Researcher: The target is a metal-sensitive transcriptional regulator from Candidatus Stercoripulliclostridium.

Target sequence: MNEACVNKHEYNADVIKRLKRIEGQIKGIVNMVEDGADCDAVLTQMLAAKGALKTVGNIVIKDHLTHCVKESIERGESDVMEAFSSIIEKFIN

Starting minibinder: DDALRRALSLGRELSRSQKRSGRVSKEAREADIAIVDFIIYLLENDGEVDEDDLERIIRRARKFIQ

Structure prediction before any mutation:
């Protein structure tokens, strides 16, 4: 993605904060595995981290659509719909 | 969800159709913007959508797909 499209909004600070929280969640999972935690417990925590990351991804996607993609479409750029749809589909799957 | 996936697929179909024609009409750009707004709506509502609303957007956009 083009860095110019994502750089200047308050979302950067919010996204970083949320990602750091997820980093802590992942570290906790590492510790659980090292400590021999039950498989069900590890998977439960992995699902929580996966959900949190999806939420952050949705914030990033929404901001990109709002601030970059719509402007490109209004300027008549014909490739923008395919480019954004392709990466977003890969992310949600 | 399925609605988000379908909206994204529709956007890709529109873009490919516009490339084949070599021109993007004002009406086609308006259809593209409507799809983008719908995707934003889905993201704000955790993918929940009235199926009738989804069908309306799909029908509008398919007028521009060849």
């Amino acid at each position: 993605m083009n860095e110019a499209c994502v750089n200047k909004h308050e979302y950067n600070a919010d996204v970083i904060k949320r990602l750091k929280r997820i980093e802590g969640q992942i570290k906790g999972i590492v510790n659980m595995v090292e400590d021999g935690a039950d498989c069900d417990a590890v998977l439960t925590q992995m699902l929580a981290a996966k959900g949190a990351l999806k939420t952050v991804g949705n914030i990033v996607i929404k901001d990109h659509l709002t601030h970059c993609v719509k402007e490109s479409i209004e300027r008549g750029e014909s490739d923008v719909m395919e480019a954004f749809s392709s990466i977003i589909e890969k992310f949600i799957n | 969800d399925d609605a988000l996936r379908r909206a994204l697929s529709l956007g890709r179909e529109l873009s490919r159709s516009q490339k084949r024609s070599g021109r993007v009409s004002k009406e086609a750009r308006e259809a593209d913007i409507a799809i983008v707004d719908f995707i934003i709506y889905l993201l704000e509502n955790d993918g929940e959508v009235d199926e009738d609303d989804l069908e309306r957007i799909i029908r509008r956009a398919r007028k521009f797909i060849q």

Modeller: Every structure and binding outcome here is computed, and none is measured.

Researcher: Take the binder with G11K, R16H, R29D and I40V. Better, worse or a tie?

Modeller: Worse, by prediction, and the model cannot place it reliably. In the starting binder, Gly11 grazes target Met81 and Arg16 pairs with Glu82 from helix 1. From helix 2, Arg29 lies against target Ile73 and Glu74, and Ile40 against Lys62 and Leu65. Putting an acid near Glu74 or removing a salt bridge could hurt, but the four mutations cannot be separated.

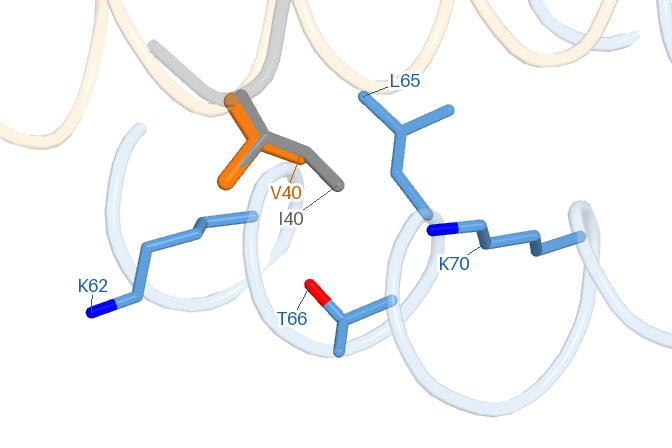
I40V near target Lys62, Leu65, Thr66 and Lys70, with the old side chain gray, the new one orange and target residues blue. The close-ups each come from a single predicted structure, whose polar contacts are dashed; the text follows the consensus of the predictions, so the two can differ.

Researcher: Would L4A with D37K be preferred over the incumbent?

Modeller: No, the starting design is predicted to bind better, and this variant has no dependable placement. Binder Leu4, on helix 1, covers target Ile92, while Asp37, on helix 2, pairs with target Lys70. Alanine offers less hydrophobic surface and lysine brings like charges together, so either may contribute.

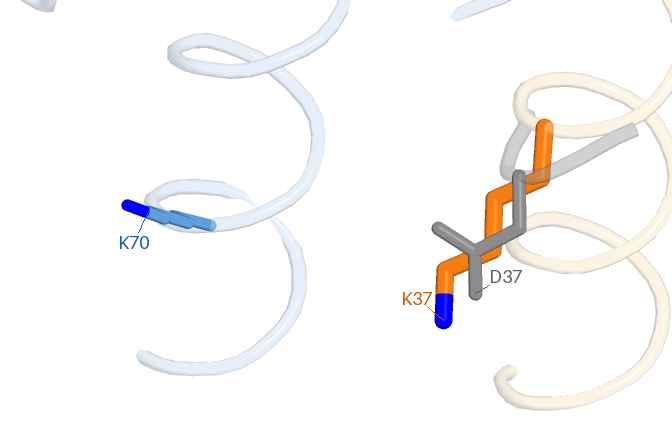
D37K beside target Lys70.

Researcher: Is binding lost with G11A and S15G, both on helix 1?

Modeller: No, predicted binding improves, and this becomes the incumbent. Binder Ala11 lightly reaches target Glu82, Phe84 and Ser85 as well as Met81. Gly15 gives up serine's hydrogen bond to the target's Ser78 backbone, leaving only glancing contacts. Binder Leu8 gains target Ile92, and Arg12 trades packing for a hydrogen bond to Ser86. The helix may seat better, though neither mutation can claim the credit alone.

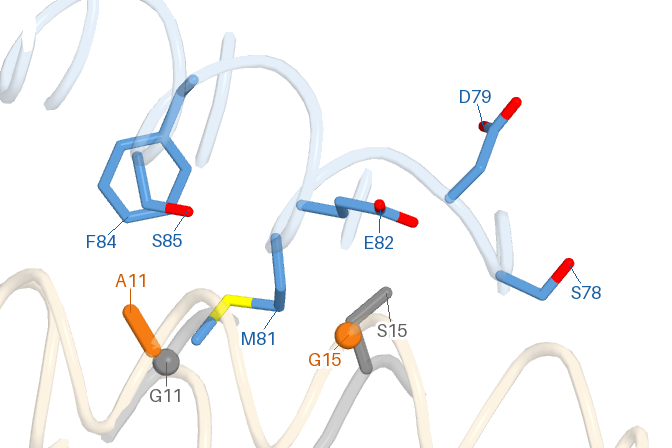
S15G and G11A with target Ser78, Asp79, Met81, Glu82, Phe84 and Ser85.

Researcher: What does A11I do to binding?

Modeller: Predicted binding becomes much weaker. Binder Ile11 presses against target Met81 in place of alanine's several light touches. The binder also loses Leu8's contact with target Ile92, Arg12's with Ser86 and Asp32's with Met81. I infer that the branched side chain is too bulky and props the surfaces apart.

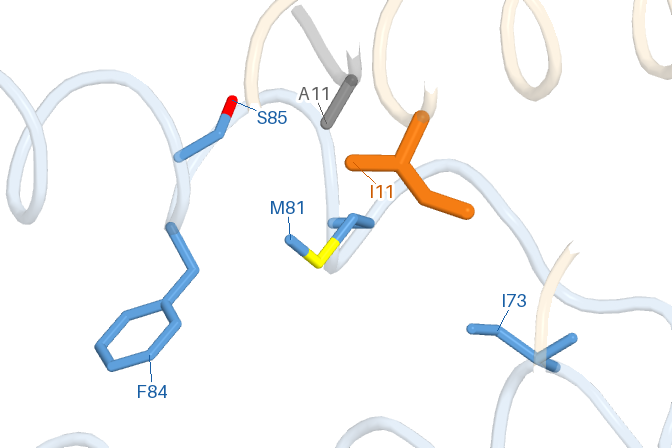
A11I among target Ile73, Met81, Phe84 and Ser85.

Researcher: How would you tag R12K, D32G, A34Q and E44D together?

Modeller: Better in the prediction, so all four carry forward. Binder Lys12 keeps the salt bridge to target Glu89 but drops arginine's hydrogen bonds to Ser85 and Ser86. On helix 2, Gly32 only skims target Ile73 and Met81, where aspartate rested; Asp44 retains the charge pair with Lys62; and position 34 stays out of the interface. Binder Arg29 gains target Gly76 and a hydrogen bond to the Glu74 backbone. Removing an acid from a hydrophobic patch may help, but that effect isn't isolated.

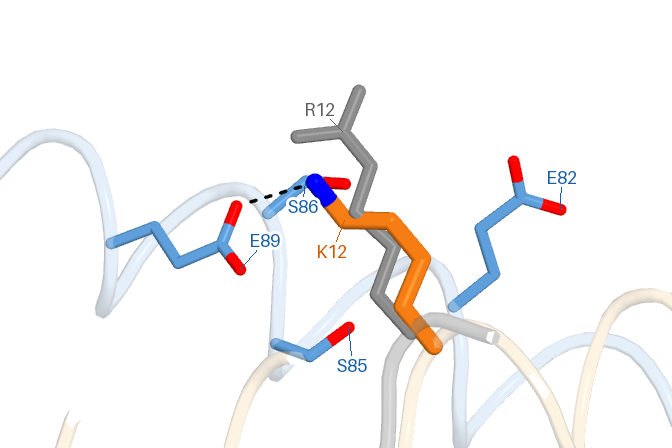
R12K with target Glu82, Ser85, Ser86 and Glu89.

Researcher: Would you choose A11T, K12M, I39V and D44T over the incumbent?

Modeller: No, the incumbent is expected to bind far better. Binder Met12 and Thr44 cannot form the salt bridges to target Glu89 and Lys62, although Met12 settles against Glu82, Ser85 and Ser86. Binder Thr11 meets target Met81 instead of Phe84, and the shorter Val39 on helix 2 keeps Leu65 but also loses Phe84. Both charge pairing and aromatic contact suffer, in unknown shares.

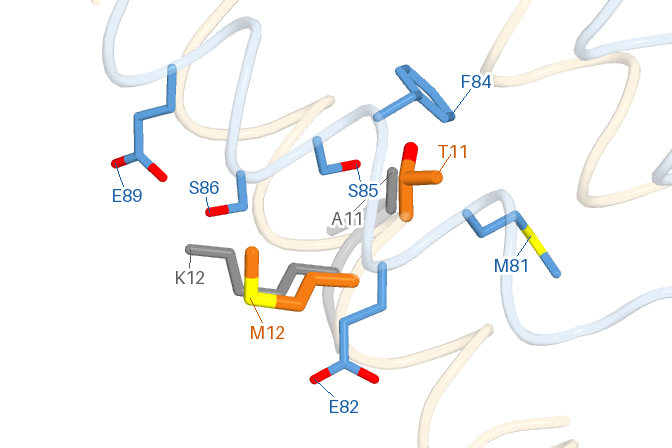
K12M and A11T with target Met81, Glu82, Phe84, Ser85, Ser86 and Glu89.

Researcher: Does binding decline with Q18I and S21K on helix 1?

Modeller: Yes, in the model it does. Binder Ile18 sits against target Ser78, where glutamine only brushed Ser78 and Met81. Position 21 makes no lasting contact either way. The contacts don't explain the decline.

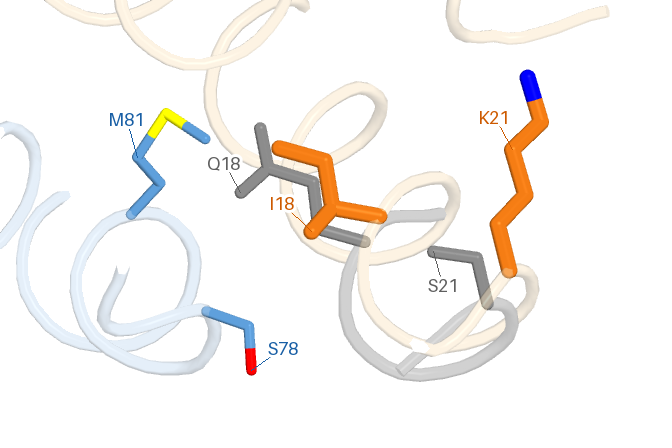
Q18I and S21K with target Ser78 and Met81.

Researcher: What consequence does R5H have?

Modeller: Essentially none for predicted binding, so the incumbent stays. Early in helix 1, binder Arg5 hydrogen-bonds to target Asn93, whereas His5 leans on Ile92. Binder Ile40 also loses target Lys62. The new packing may roughly offset what is given up.

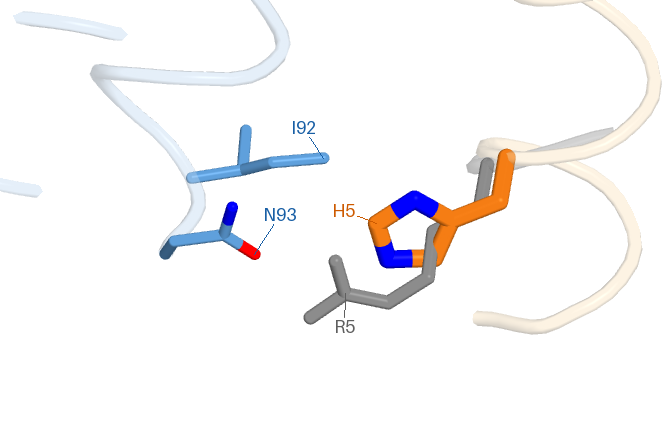
R5H beside target Ile92 and Asn93.

Researcher: Is L8M with D44Q better, worse or level?

Modeller: Far worse, as modelled. On helix 1, binder Met8 keeps target Ser85 and Ile88 and adds a backbone hydrogen bond with Ser85, but loses leucine's contact with Glu89. Binder Gln44 still touches target Lys62, without a salt bridge. That is another poor variant with a neutral residue there, which suggests the charge matters, though methionine may share the blame.

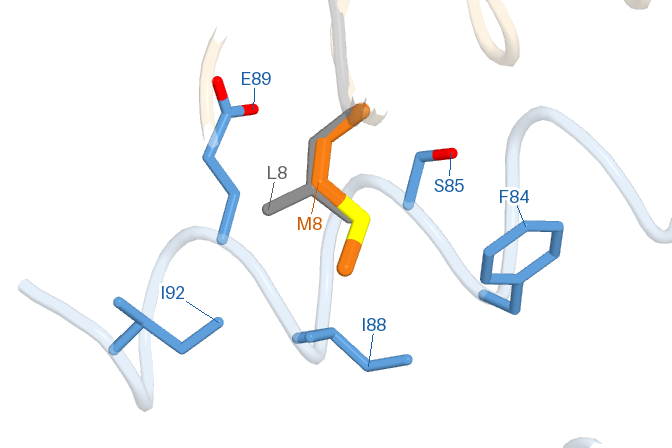
L8M with target Phe84, Ser85, Ile88, Glu89 and Ile92.

Researcher: Would V49G be favored over the incumbent?

Modeller: Yes, it is predicted to bind better and takes over. Position 49 lies in a binder loop, and neither residue holds a contact with the target. Elsewhere, binder Lys19 gains packing against target Glu82. Glycine might ease the loop's geometry, but the contacts offer little explanation.

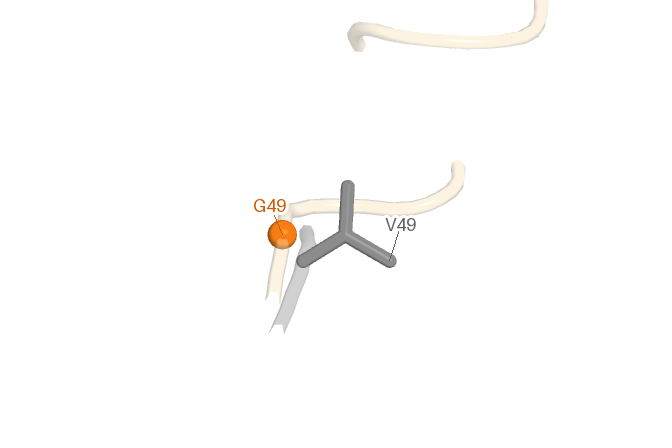
V49G, with no target residue close enough to be drawn.

Researcher: Is binding lost with Q18I and L43I?

Modeller: Yes, computed binding declines. Binder Ile18 touches target Ser78, as glutamine now does, and Ile43 on helix 2 adds Asn58 while keeping Ile61. Binder Leu8 and Lys12 gain contacts too, but Lys19 loses its salt bridge to target Glu82, and loop residue Val24 leaves Ser78. Both variants with Ile18 fall short, which makes it a suspect without isolating it.

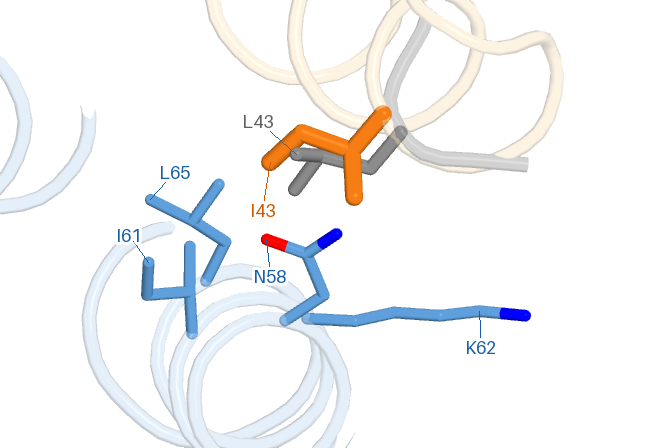
L43I with target Asn58, Ile61, Lys62 and Leu65.

Researcher: What follows from A11R with V36R?

Modeller: Much weaker predicted binding, with no trustworthy arrangement of the complex. In the incumbent, binder Ala11 and helix 2's Val36 both touch target Phe84, and Val36 also meets Leu65 and Lys70. Long, charged arginines probably fit poorly in this largely hydrophobic center.

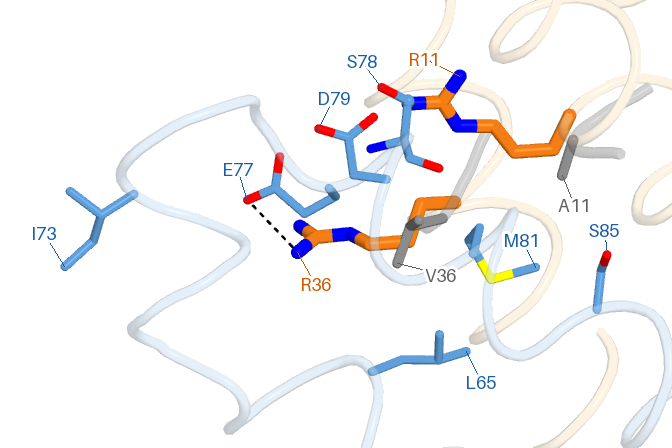
V36R and A11R with target Leu65, Ile73, Glu77, Ser78, Asp79, Met81 and Ser85.

Researcher: Which tag goes on Q18E?

Modeller: Worse, the prediction says. Binder Gln18 rests on target Ser78, whereas Glu18 only grazes Ser78 and Met81, and binder Lys19 loses packing against Glu82. The target's nearby Glu77 and Asp79 may repel the added acid. Since the isoleucine variants also decline, a neutral polar side chain seems to suit this spot.

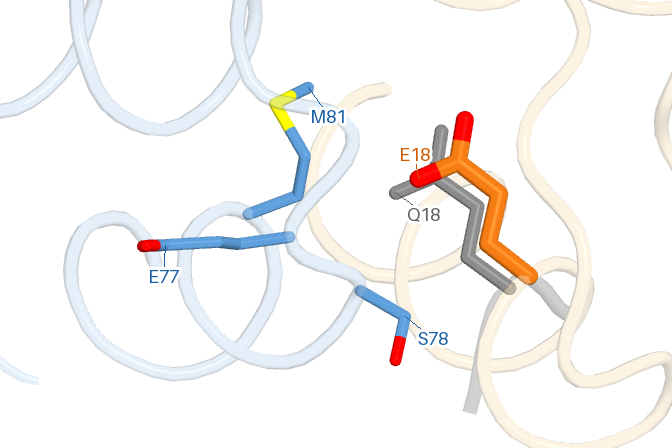
Q18E near target Glu77, Ser78 and Met81.

Researcher: Would A11H be preferred to the incumbent?

Modeller: No, its predicted binding is far weaker. Binder His11 hydrogen-bonds to target Ser85 and the Met81 backbone, but gives up alanine's contact with Phe84. Binder Gln18 and Val24 both leave target Ser78, and Lys19 loses packing against Glu82. As with isoleucine, bulk probably shifts the helix, and new hydrogen bonds don't compensate.

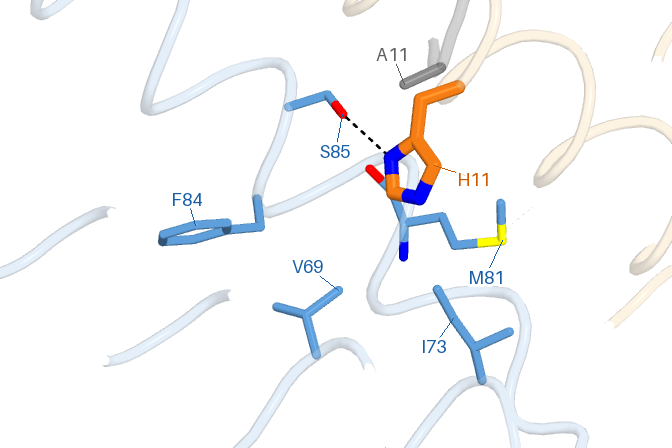
A11H among target Val69, Ile73, Met81, Phe84 and Ser85.

Researcher: Do K19L and L42A cost any binding?

Modeller: No, the prediction shows a gain, and both carry forward. On helix 1, binder Leu19 lies against target Asp79 and Glu82 as lysine did, without the salt bridge. Binder Arg16 loses its own bridge to Glu82, while Arg5 gains a hydrogen bond to the target's Ile92 backbone. Position 42, on helix 2, makes no persistent contact before or after. Charge pairing with Glu82 appears dispensable, although the source of the gain is unclear.

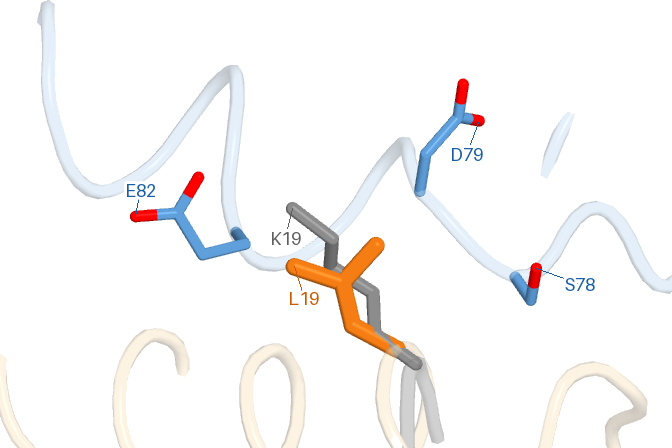
K19L with target Ser78, Asp79 and Glu82.

Researcher: How do D37E and I39Y affect binding?

Modeller: It is predicted to weaken. Binder Glu37 preserves the salt bridge to target Lys70, while Tyr39 keeps Leu65 but exchanges Phe84 for Ile88. Despite some new contacts elsewhere, binder Leu4 and Arg5 lose interactions with target Ile92, and Gln18 leaves Ser78. The large ring may displace helix 1, though the longer acid could contribute.

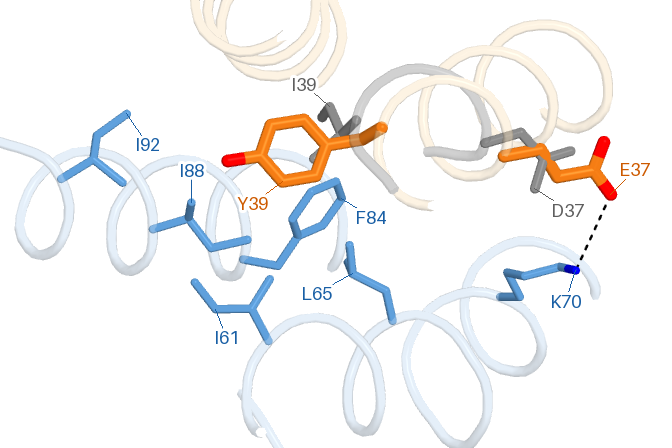
I39Y and D37E with target Ile61, Leu65, Lys70, Phe84, Ile88 and Ile92.

Researcher: Better, worse or tied for L4M, A11R, Q18E and L43Q?

Modeller: Predicted to be far worse, and the docking is unresolved. The incumbent uses Leu4 against target Ile92, Ala11 against Phe84, Gln18 against Ser78, and Leu43 against Ile61 and Lys62. Q18E is unfavorable alone, arginine probably crowds position 11, and glutamine makes position 43 polar beside a hydrophobic partner. Their separate costs are unknown.

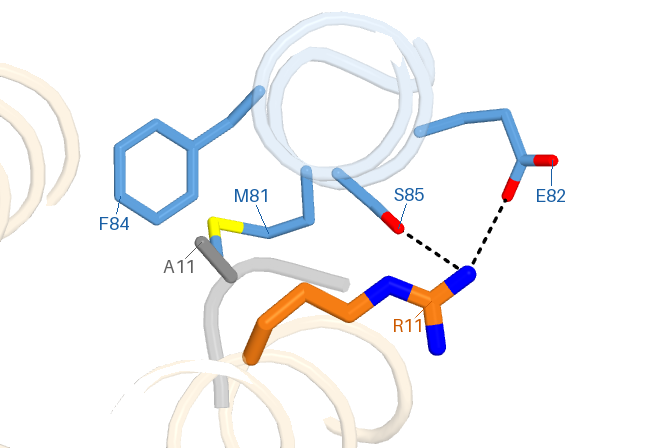
A11R with target Met81, Glu82, Phe84 and Ser85.

Researcher: Would R5Q with V24N be preferred?

Modeller: No, the incumbent is modelled as the better binder. Binder Gln5 keeps the hydrogen bond to target Asn93 but loses arginine's hold on Ile92. In the binder loop, Asn24 adds a hydrogen bond to the target's Gly76 backbone but loses valine's contact with Ser78. Binder Gln18 also leaves Ser78, and Arg29 leaves Gly76. The lost packing may outweigh the polar gains, which include Arg16's restored salt bridge to target Glu82.

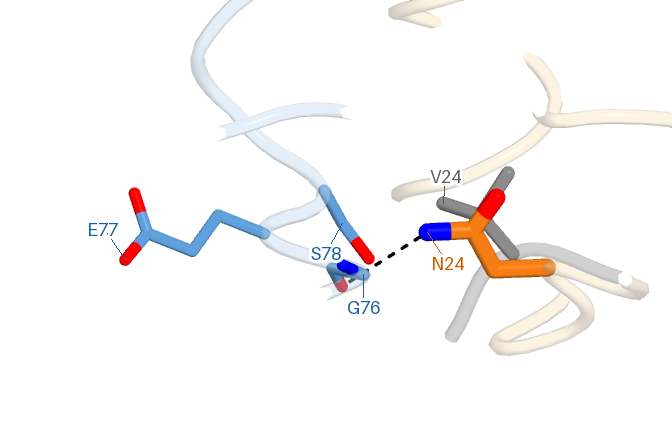
V24N beside target Gly76, Glu77 and Ser78.

Researcher: Which design is best overall?

Modeller: The one carrying G11A, R12K, S15G, K19L, D32G, A34Q, L42A, E44D and V49G. It is predicted to bind far better than the start, with a confidently modelled interface.

Final sequence: DDALRRALSLAKELGRSQLRSGRVSKEAREAGIQIVDFIIYALDNDGEGDEDDLERIIRRARKFIQ

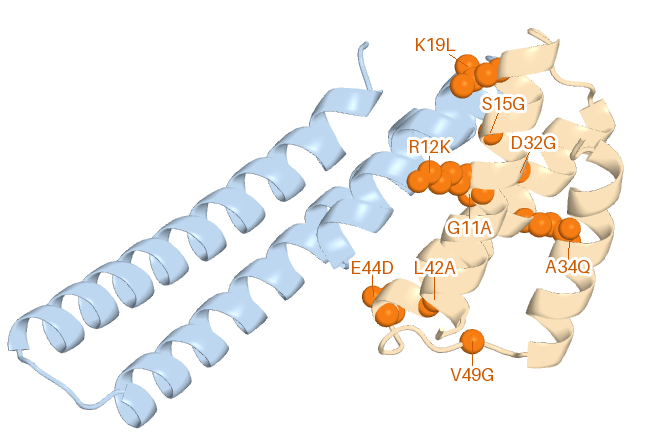
The whole final complex, with the target pale blue, the binder pale orange and side chains that differ from the start as orange spheres.

Researcher: What does this target want from a binder?

Modeller: The predictions favor a close-fitting hydrophobic center. Binder Ala11, Val36 and Ile39 meet target Phe84, and Val36, Ile39 and Ile40 cover Leu65. Around them, binder Leu4 and Leu8 engage target Ile92, Ile33 meets Ile73, and Leu43 meets Ile61. The clearest lesson is to keep position 11 small, since isoleucine and histidine each bring a large predicted loss alone.

At the edges, the favored designs pair binder Lys12 with target Glu89, Asp37 with Lys70, and Asp44 with Lys62, though those charges are only changed alongside other mutations. Binder Arg5 and Arg29 hydrogen-bond to the target backbone, with histidine about as good at position 5. Neutral binder residues Gln18, Leu19 and Val24 line the target's stretch from Gly76 to Glu82, where salt bridges appear optional.

The predictions argue against bulk or charge in the center, an acid at binder position 18, neutralizing or reversing the three paired charges, and trading snug packing for an extra hydrogen bond.